Interviewer: The target is a bacterial adenosine deaminase, with this sequence: MKNFDPKYNDIPKTEIHCHLEGAIRTQTIIDIAREYNLELPSYEAAELDRHVKVYNQLSDLQSVLDAFAIFQNSITSPAVFERIAWELFEDCAKQNIKLFEVRFSPDWAFHGHNVDWDACLDGLLRAKERAENELDMAIGIIAITSRGMGAESCVKTVDWAIHHKKHIQAVDLADGELFYPAKDFVKPILKARDAGLKVTIHTGEDTPASYVIDTIHNFHPDRIGHGIHSIEDMKAVDLIKEKGITLEVNPWSNYLTNSVPTIEEHPLKKLFDLGVRVTINSDDPEVLETNVNNEYRIAHEILGMSMEDIATCNRYAFESSFIAEAAKQRIWDKYFINNGSNPQAGELP

The starting design is a 92-residue minibinder: GKKYYLSDLGTRLVRSLIRKVARKADRAGGNADLAVKELEKMLDTAKNSNFPESDIKYLSNLLTNDIELVKKVKAKEGKFDLEEYEKLARAQ

Predicted structure:
């Protein structure tokens, strides 16, 4: 459902919730497999899409397991990591995205390939510098810790992110919340915050509002990934507002993962109308066959947000972005100051 | 070859598949036995996979829990009721 309608594509945009591992082009998976002699169910892009895209193909448990084996197995070297990062930034620029935060889980992404994490980060930083120069973007980087890989993986990832805090702005905690108790991850995540990193946490995506409340109390996050089921309990909504937390909302992802029963029932507009600071994102754009233009179409044409409401979401993304203030201010002044038709006085980027 | 972990999205897609089984059972006249059979098949698939023991344990706990929810709804309602099932699934 990739969209390039000028109505949406011509708007300068923000995206602060995008997984690098979910943004690999199908042809790039094929190219990597040929270069590194990896097995695929097909080396024809149209057929491989049947194995690696959610909307049309992932209909049983074995298909899901096989797809994620393909994705993880593809990230084979620092050169590959640099290529997929550049291609994501290029795909973002085509959509007129000017403020962009990329996230990835190094322990997940690099698992089984014996790659040097620092060399992969250097590759990402070269792609970022190129994109900043050639595509006129401001780019931030978030290191994801994965609950499913355990507390030791979380500690390793956090310590690595702290070591590279000149380049990595934040840490995240992702993966399923059910059966992975928060207590195992609190200490390393708070260590990252004490070291000066920002914190975002996936919660309330397919879990109830009580998980959102607990996450806020345990982790004190700056942002929450998804958080959409906060709509079920005004205590959660009020706490989010009180703490000044911004939600990273991914409407199409939430529909395709059955986190909401229909796209029309997605609570994005309801949360916005309650005064929650929401933003609009694509999550895993290649796997989900979406882009931010399509997410804007959903928000406007299906969920009833005005274009002014969507512009407000971009302002929320700027205000909560972990990107350095000077870079945010430059991008805002060049592309967004006239789009915020009633700009608030003061300390925006 | 044998070092695959489910990602955040992968975990959510498994929960999506479970919800699709529930909808299939609802469309089949509230057929709880169909739902249990399908979820048990998924459980066997998970247990026979090349994924790490931690992921297999997570998937097994998830599937077993939902099998028990289906049985609980059947015992209470006399058949599978999607609305009651969804309510219970989200309450966890």
């Amino acid at each position: 459902m990739k969209n390039f309608d000028p109505k949406y594509n011509d708007i300068p945009k923000t995206e602060i919730h995008c997984h690098l591992e979910g943004a690999i082009r199908t042809q790039t998976i094929i190219d990597i497999a040929r270069e590194y002699n990896l097995e695929l169910p097909s080396y024809e892009a149209a057929e491989l899409d049947r194995h690696v895209k959610v909307y049309n193909q992932l209909s049983d448990l074995q298909s899901v397991l096989d797809a994620f084996a393909i994705f993880q197995n593809s990230i084979t070297s620092p050169a590959v990591f640099e290529r997929i990062a550049w291609e994501l930034f290029e795909d973002c620029a085509k959509q007129n995205i000017k403020l962009f935060e990329v996230r990835f889980s190094p322990d997940w992404a690099f698992h089984g390939h014996n790659v040097d994490w620092d060399a992969c980060l250097d590759g990402l930083l070269r792609a970022k510098e190129r994109a900043e120069n050639e595509l006129d973007m401001a780019i931030g980087i978030i290191a994801i810790t994965s609950r499913g890989m355990g507390a030791e993986s979380c500690v390793k990832t956090v310590d690595w992110a702290i070591h590279h805090k000149k380049h990595i702005q934040a840490v995240d905690l992702a993966d399923g919340e059910l059966f992975y108790p928060a207590k195992d991850f609190v200490k390393p995540i708070l260590k990252a915050r004490d070291a000066g990193l920002k914190v975002t946490i996936h919660t309330g995506e397919d879990t109830p509002a009580s998980y959102v409340i607990d996450t806020i109390h345990n982790f004190h996050p700056d942002r929450i990934g998804h958080g959409i089921h906060s709509i079920e309990d005004m205590k959660a909504v009020d706490l989010i507002k009180e703490k000044g937390i911004t939600l990273e909302v991914n409407p199409w992802s939430n529909y395709l993962t059955n986190s909401v029963p229909t796209i029309e029932e997605h609570p994005l507009k309801k949360l916005f109308d309650l005064g929650v600071r929401v933003t609009i994102n694509s999550d895993d754009p290649e796997v989900l066959e979406t882009n931010v233009n399509n997410e804007y179409r959903i928000a406007h044409e299906i969920l009833g947000m005005s274009m002014e409401d969507i512009a407000t979401c971009n302002r929320y993304a700027f205000e909560s972005s972990f990107i350095a203030e000077a870079a945010k201010q430059r991008i805002w002044d060049k592309y967004f100051i006239n789009n915020g038709s009633n700009p608030q006085a003061g300390e925006l980027p | 070859g044998k070092k695959y972990y489910l990602s955040d999205l992968g975990t959510r897609l498994v929960r999506s598949l479970i919800r699709k089984v529930a909808r299939k059972a609802d469309r089949a006249g509230g057929n709880a036995d169909l739902a249990v059979k399908e979820l048990e098949k998924m459980l066997d698939t998970a247990k026979n996979s090349n994924f790490p023991e931690s992921d297999i344990k997570y998937l097994s706990n998830l599937l077993t829990n939902d099998i028990e929810l289906v049985k609980k709804v059947k015992a209470k309602e006399g058949k599978f009721d999607l609305e009651e099932y969804e309510k219970l699934a989200r309450a966890q």

Where do they meet?

Designer: The binder's first helix lies between a hydrophobic target surface, including L61, V64, L65 and F68, and polar loops carrying D175, E205, D206 and N258. Its third helix meets the target's F179. All structures and changes in binding here are computed, and none has been checked by measurement. Each variant is built on the incumbent, the best design so far.

Interviewer: Is binding better after R15->Q + L62->P, or not?

Designer: No, it's predicted to be worse. R15, in the first helix, forms a salt bridge and a backbone hydrogen bond with the target's D206. Neutral glutamine gives those up and rests against the target's F179. Proline at 62 still touches F179 but may distort the third helix. Either replacement could be responsible.

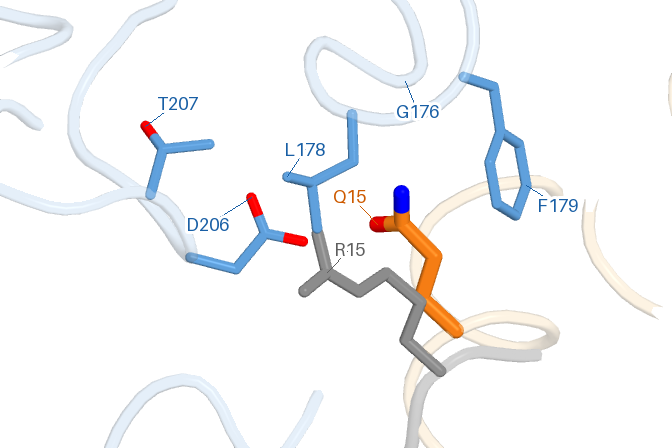
R15->Q near the target's D206 and F179, with the old side chain gray, the new one orange and target residues blue. Each close-up shows one of several predicted models, with close polar atoms joined by dashes; the description keeps to bonds found in a majority of the models.

Interviewer: Describe how R19->K + F51->Y binds compared with the incumbent.

Designer: More tightly, by prediction, and both replacements carry forward. In the first helix, lysine keeps arginine's hydrogen bond to the target's N258 backbone but loses the one to T257. At loop position 51, tyrosine lies against the target's L65 as phenylalanine does, and adds a hydrogen bond to its backbone. The hydroxyl plausibly helps, though its effect isn't isolated.

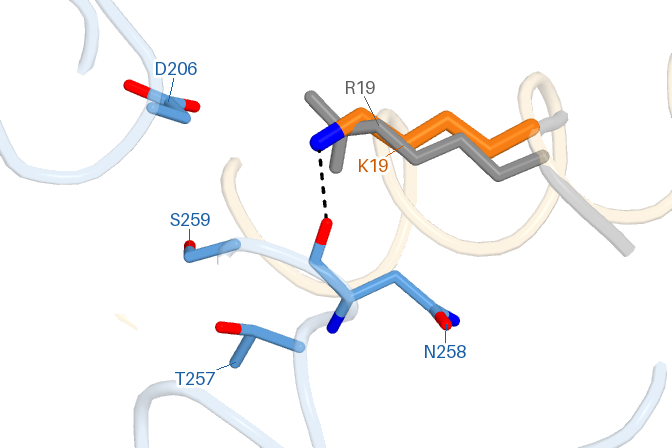
R19->K beside the target's T257 and N258.

Interviewer: Characterise the outcome of T11->S + Q92->M.

Designer: Impaired binding is predicted. Serine keeps threonine's hydrogen bond from the first helix to the target's D175. At the binder's tail, glutamine only grazes the target's Y211, and methionine finds no lasting partner. These small changes explain little, though the binder's R12 also shifts from the target's D206 toward D283 and D284.

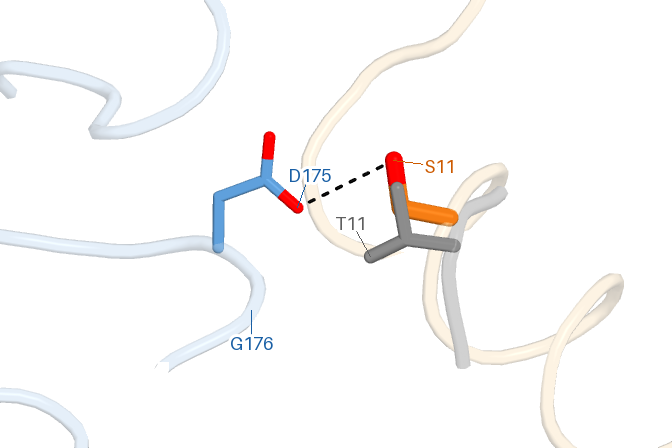
T11->S beside the target's D175 and G176.

Interviewer: How does Y51->L + N65->M stack up against the incumbent?

Designer: Ahead of it in the predictions, so it takes over. Leucine stays against the target's L65 but loses the hydrogen bond. In the third helix, asparagine touches only the target's F179, whereas methionine reaches L178 too. A longer, nonpolar side chain suits that oily pair and may outweigh the lost bond.

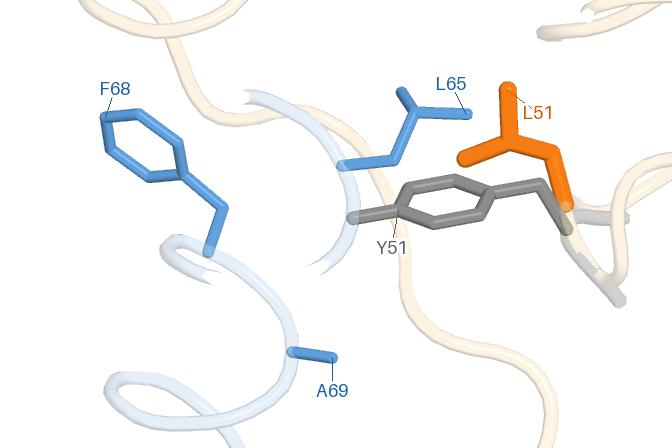
Y51->L near the target's L65, F68 and A69.

Interviewer: Were the binder to carry L13->I + Y58->M, how would it fare?

Designer: Likely worse than the incumbent, the predictions say. L13, in the first helix, nestles against the target's V54, V64 and F68, and isoleucine loses V54. Y58, in the third helix, covers the target's F179 and Y180, while methionine keeps only F179. Thinner hydrophobic packing may contribute.

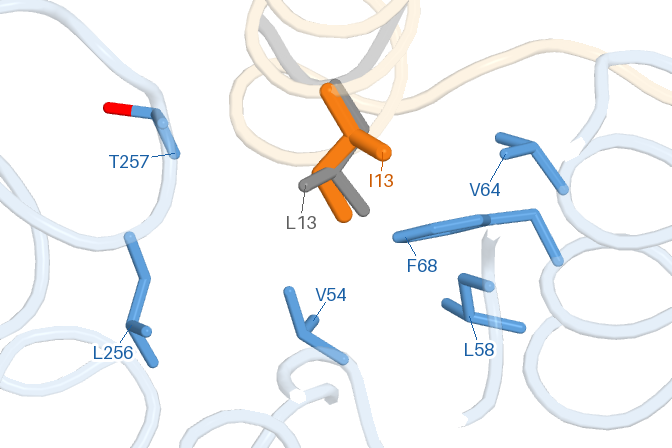
L13->I among the target's V54, V64 and F68.

Interviewer: Does L9->F + S16->Y improve binding?

Designer: No, it's predicted to be far worse. Both sit in the first helix. Phenylalanine gains the target's F71 but loses leucine's contacts with D284 and L288. Serine fits against the target's T257 and hydrogen-bonds to N258; tyrosine leaves both for V54. The rings may be too bulky for the helix to seat as before.

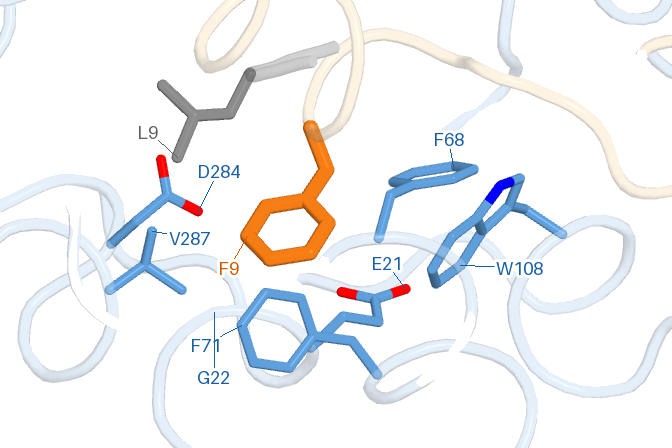
L9->F near the target's F68, F71, D284 and V287.

Interviewer: Describe the binding of L13->I + K19->Q against the incumbent.

Designer: It's expected to bind more weakly. Isoleucine keeps all of leucine's partners this time, so lost contact with the target's V54 can't be a general explanation. Glutamine, shorter than lysine and uncharged, loses the hydrogen bond to the target's N258 backbone and hardly reaches that residue. That is the more visible loss.

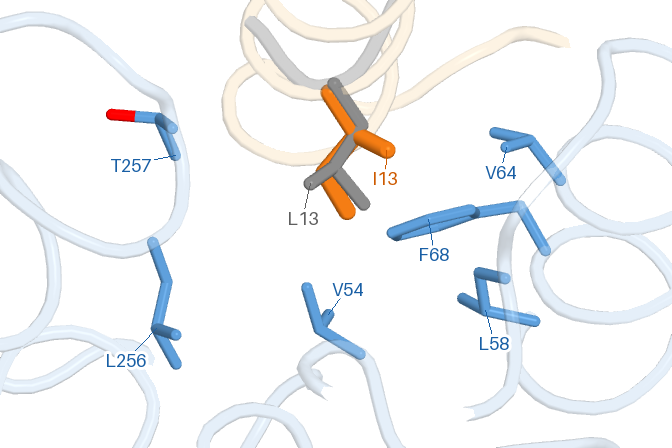
L13->I with the target's V54, L58, V64 and F68.

Interviewer: What is the outcome of S16->R + M65->Q?

Designer: Impaired binding, as modelled. Arginine stays against the target's T257 and N258 but trades serine's hydrogen bond with N258 for one to the L256 backbone. Polar glutamine at 65 loses methionine's hold on the target's L178 and F179. That fits a preference for a nonpolar side chain there, though arginine may share the blame.

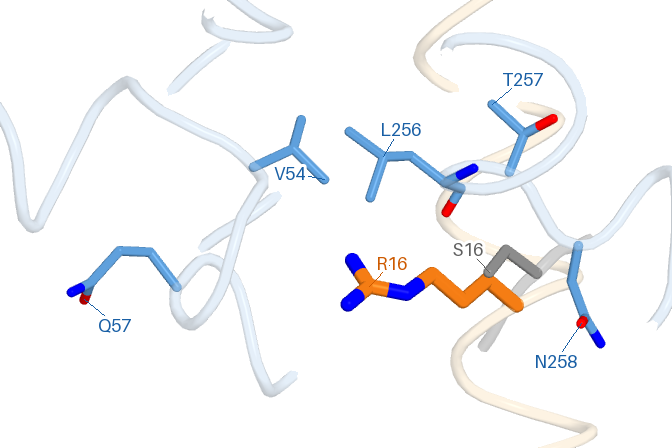
S16->R beside the target's L256, T257 and N258.

Interviewer: Where does L51->Y + P52->D stand against the incumbent?

Designer: Ahead, by prediction, and it becomes the incumbent. Tyrosine keeps leucine's contact with the target's L65 and adds hydrogen bonds to the backbone of L65 and A69. Neither proline nor aspartate at 52 holds steady contact, so any effect there is probably indirect, perhaps through loop shape. The binder's K2 also gains hydrogen bonds to the target's N73 and H111. Tyrosine's return suggests that methionine drove the earlier gain with leucine, but no variant separates them.

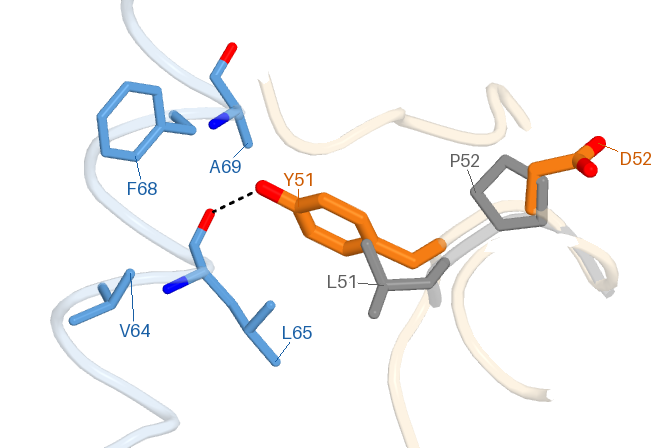
L51->Y + P52->D near the target's L65, F68 and A69.

Interviewer: How would the binder fare with R12->W + S49->I?

Designer: Likely worse, according to the prediction. R12, in the first helix, forms salt bridges with the target's E205 and D206, despite the like charge of its R147 nearby. Tryptophan fills the space and hydrogen-bonds to E205, but offers no charge. In the loop, isoleucine turns serine's glancing touch on the target's L65 into packing, apparently without compensating.

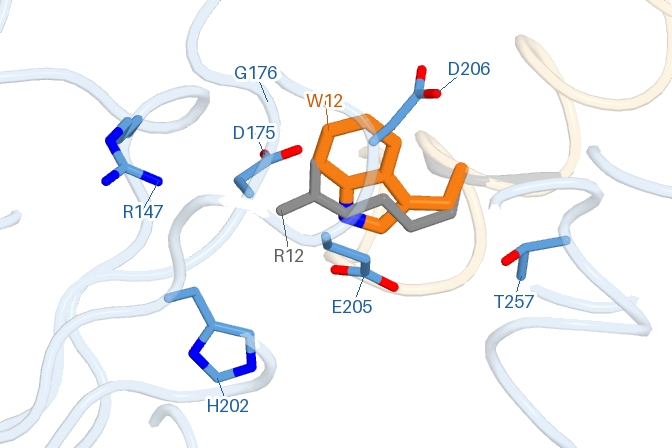
R12->W among the target's R147, D175, E205 and D206.

Interviewer: Is binding better after K3->F + Y58->M?

Designer: No, the computed binding is worse. Position 3, in the opening loop, hydrogen-bonds to the target's H111 through its own backbone, which phenylalanine preserves. Methionine at 58 keeps both the target's F179 and Y180 this time. A flat ring may suit those aromatics better, but the contacts at these positions don't explain the decline.

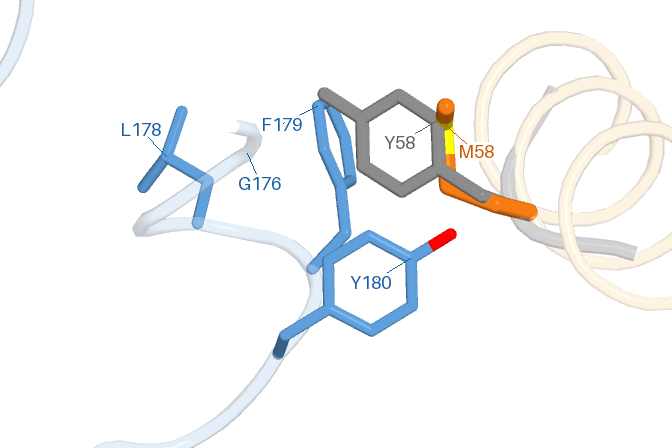
Y58->M beside the target's F179 and Y180.

Interviewer: Describe how R12->Q + L13->Y binds relative to the incumbent.

Designer: More weakly, in the model. Glutamine stays against the target's E205 and T257 without arginine's salt bridges. Tyrosine at 13 gains the target's L58 and a hydrogen bond to the V54 backbone, but loses F68. Both neutral replacements at 12 accompany declines, suggesting that this acidic pocket prefers a positive charge.

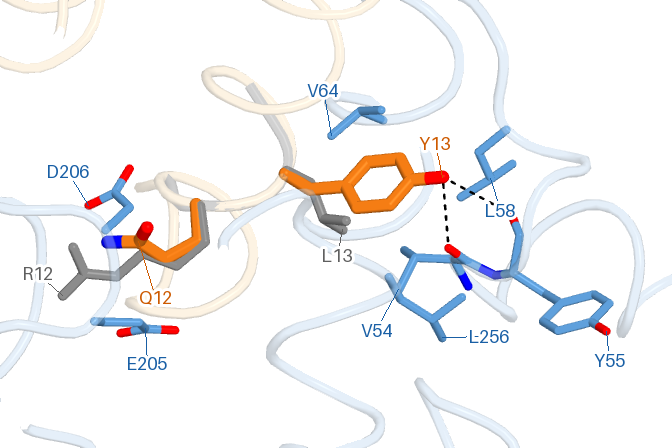
R12->Q + L13->Y near the target's V54, V64, E205 and D206.

Interviewer: Characterise the outcome of L13->T + L17->I.

Designer: Predicted binding is impaired. Threonine hydrogen-bonds to the target's Y55 but gives up V54 and F68. One turn along the helix, isoleucine keeps the target's S59 and exchanges D60 and L61 for V64. Both new side chains branch close to the backbone, which helices tend to disfavor, and may fill this surface less well than leucine.

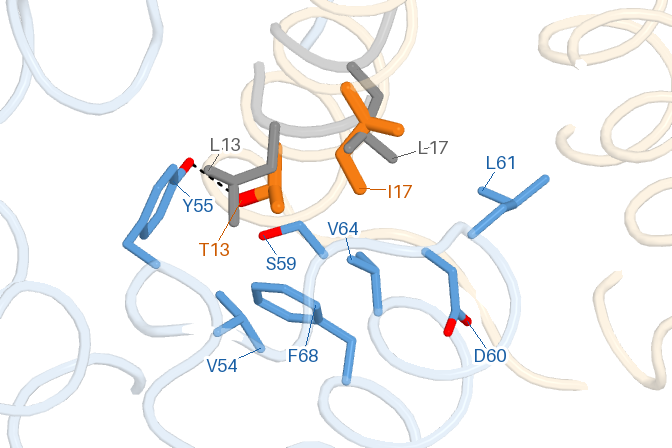
L13->T + L17->I near the target's V54, Y55, L61 and V64.

Interviewer: How does G10->W + L17->H stack up?

Designer: Far behind the incumbent in the predictions. Glycine, in the first helix, only brushes the target's V64 and F68; tryptophan presses against them and against A67 and F71. Histidine at 17 loses the target's L61 and hydrogen-bonds to its L58 backbone. The binder's K2 and K3 also let go of the target's H111. Tryptophan may wedge the binder out of position, so added contact need not mean a better fit.

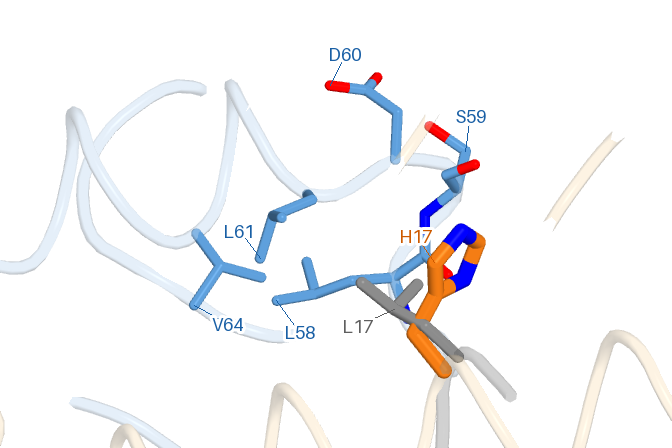
L17->H beside the target's L58, S59, D60 and L61.

Interviewer: Were the binder to carry D8->Y + R90->L, what would follow?

Designer: Likely worse predicted binding. D8, in the first helix, hydrogen-bonds to the target's D175 backbone, though it sits near the like-charged E205. Tyrosine removes that repulsion and reaches the target's H19 and D284, but loses the backbone bond. In the fourth helix, leucine keeps arginine's contact with the target's P208 without its salt bridge to E232. Either loss could matter.

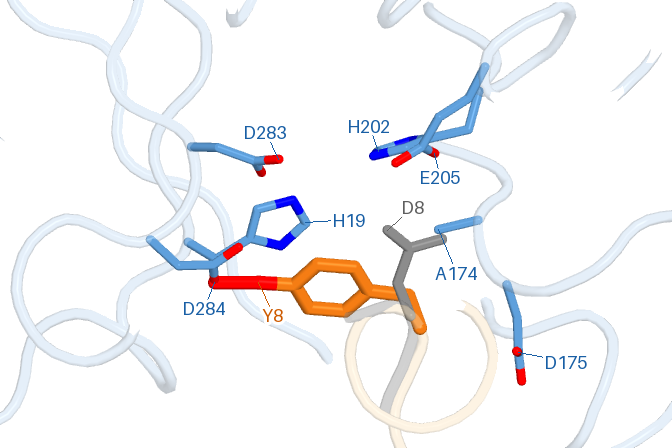
D8->Y among the target's H19, D175, E205 and D284.

Interviewer: Is binding better with L6->F + R90->Y, or not?

Designer: Not better; it's predicted to be worse. In the opening loop, phenylalanine keeps leucine's contact with the target's L65 and its backbone hydrogen bond to W108. Tyrosine at 90 hydrogen-bonds to the target's T207, H229 and E232, but forfeits the salt bridge. As with leucine at 90, the missing charge may matter, though neither is tested alone.

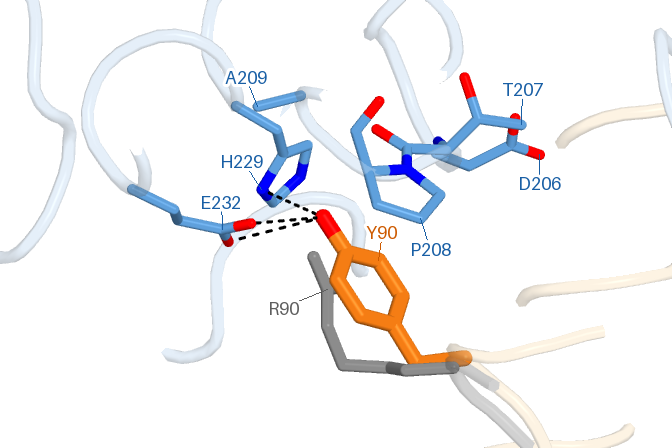
R90->Y near the target's T207, P208, H229 and E232.

Interviewer: Which design comes out best overall?

Designer: The one carrying R19->K + F51->Y + P52->D + N65->M. It's predicted to bind far better than the start, with a confidently modelled interface. Its sequence is: GKKYYLSDLGTRLVRSLIKKVARKADRAGGNADLAVKELEKMLDTAKNSNYDESDIKYLSNLLTMDIELVKKVKAKEGKFDLEEYEKLARAQ

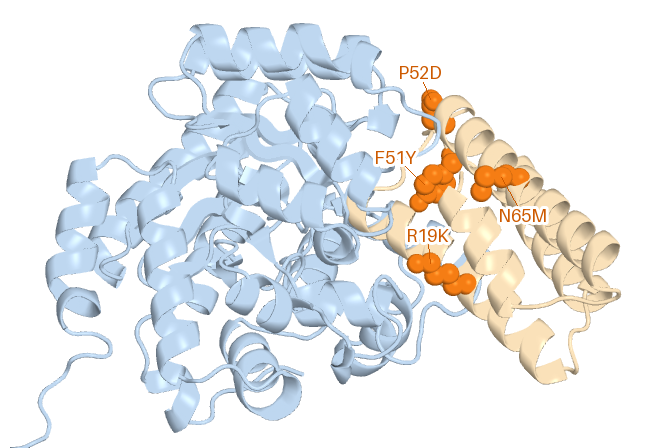
The final complex, with the target pale blue, the binder pale orange and side chains that differ from the start as orange spheres.

Interviewer: What does this target want from a binder?

Designer: The replacements come in pairs, so single-position preferences are inferences. The predictions favor a first helix with leucines at 9, 13 and 17 against the target's hydrophobic surface, and arginines at 12 and 15 facing its E205 and D206. They favor staying small at 10 and 16, with S16 and K19 hydrogen-bonding to the target's N258.

Around that core, they favor Y51, with D52 beside it, bonding to the target's backbone at L65 and A69. Y58 and nonpolar M65 cover the target's L178 to Y180, R90 pairs with its E232, and the opening loop holds its H111. They disfavor neutralising those arginines, putting proline in the third helix, or crowding the first helix with large rings, even when the rings make new contacts.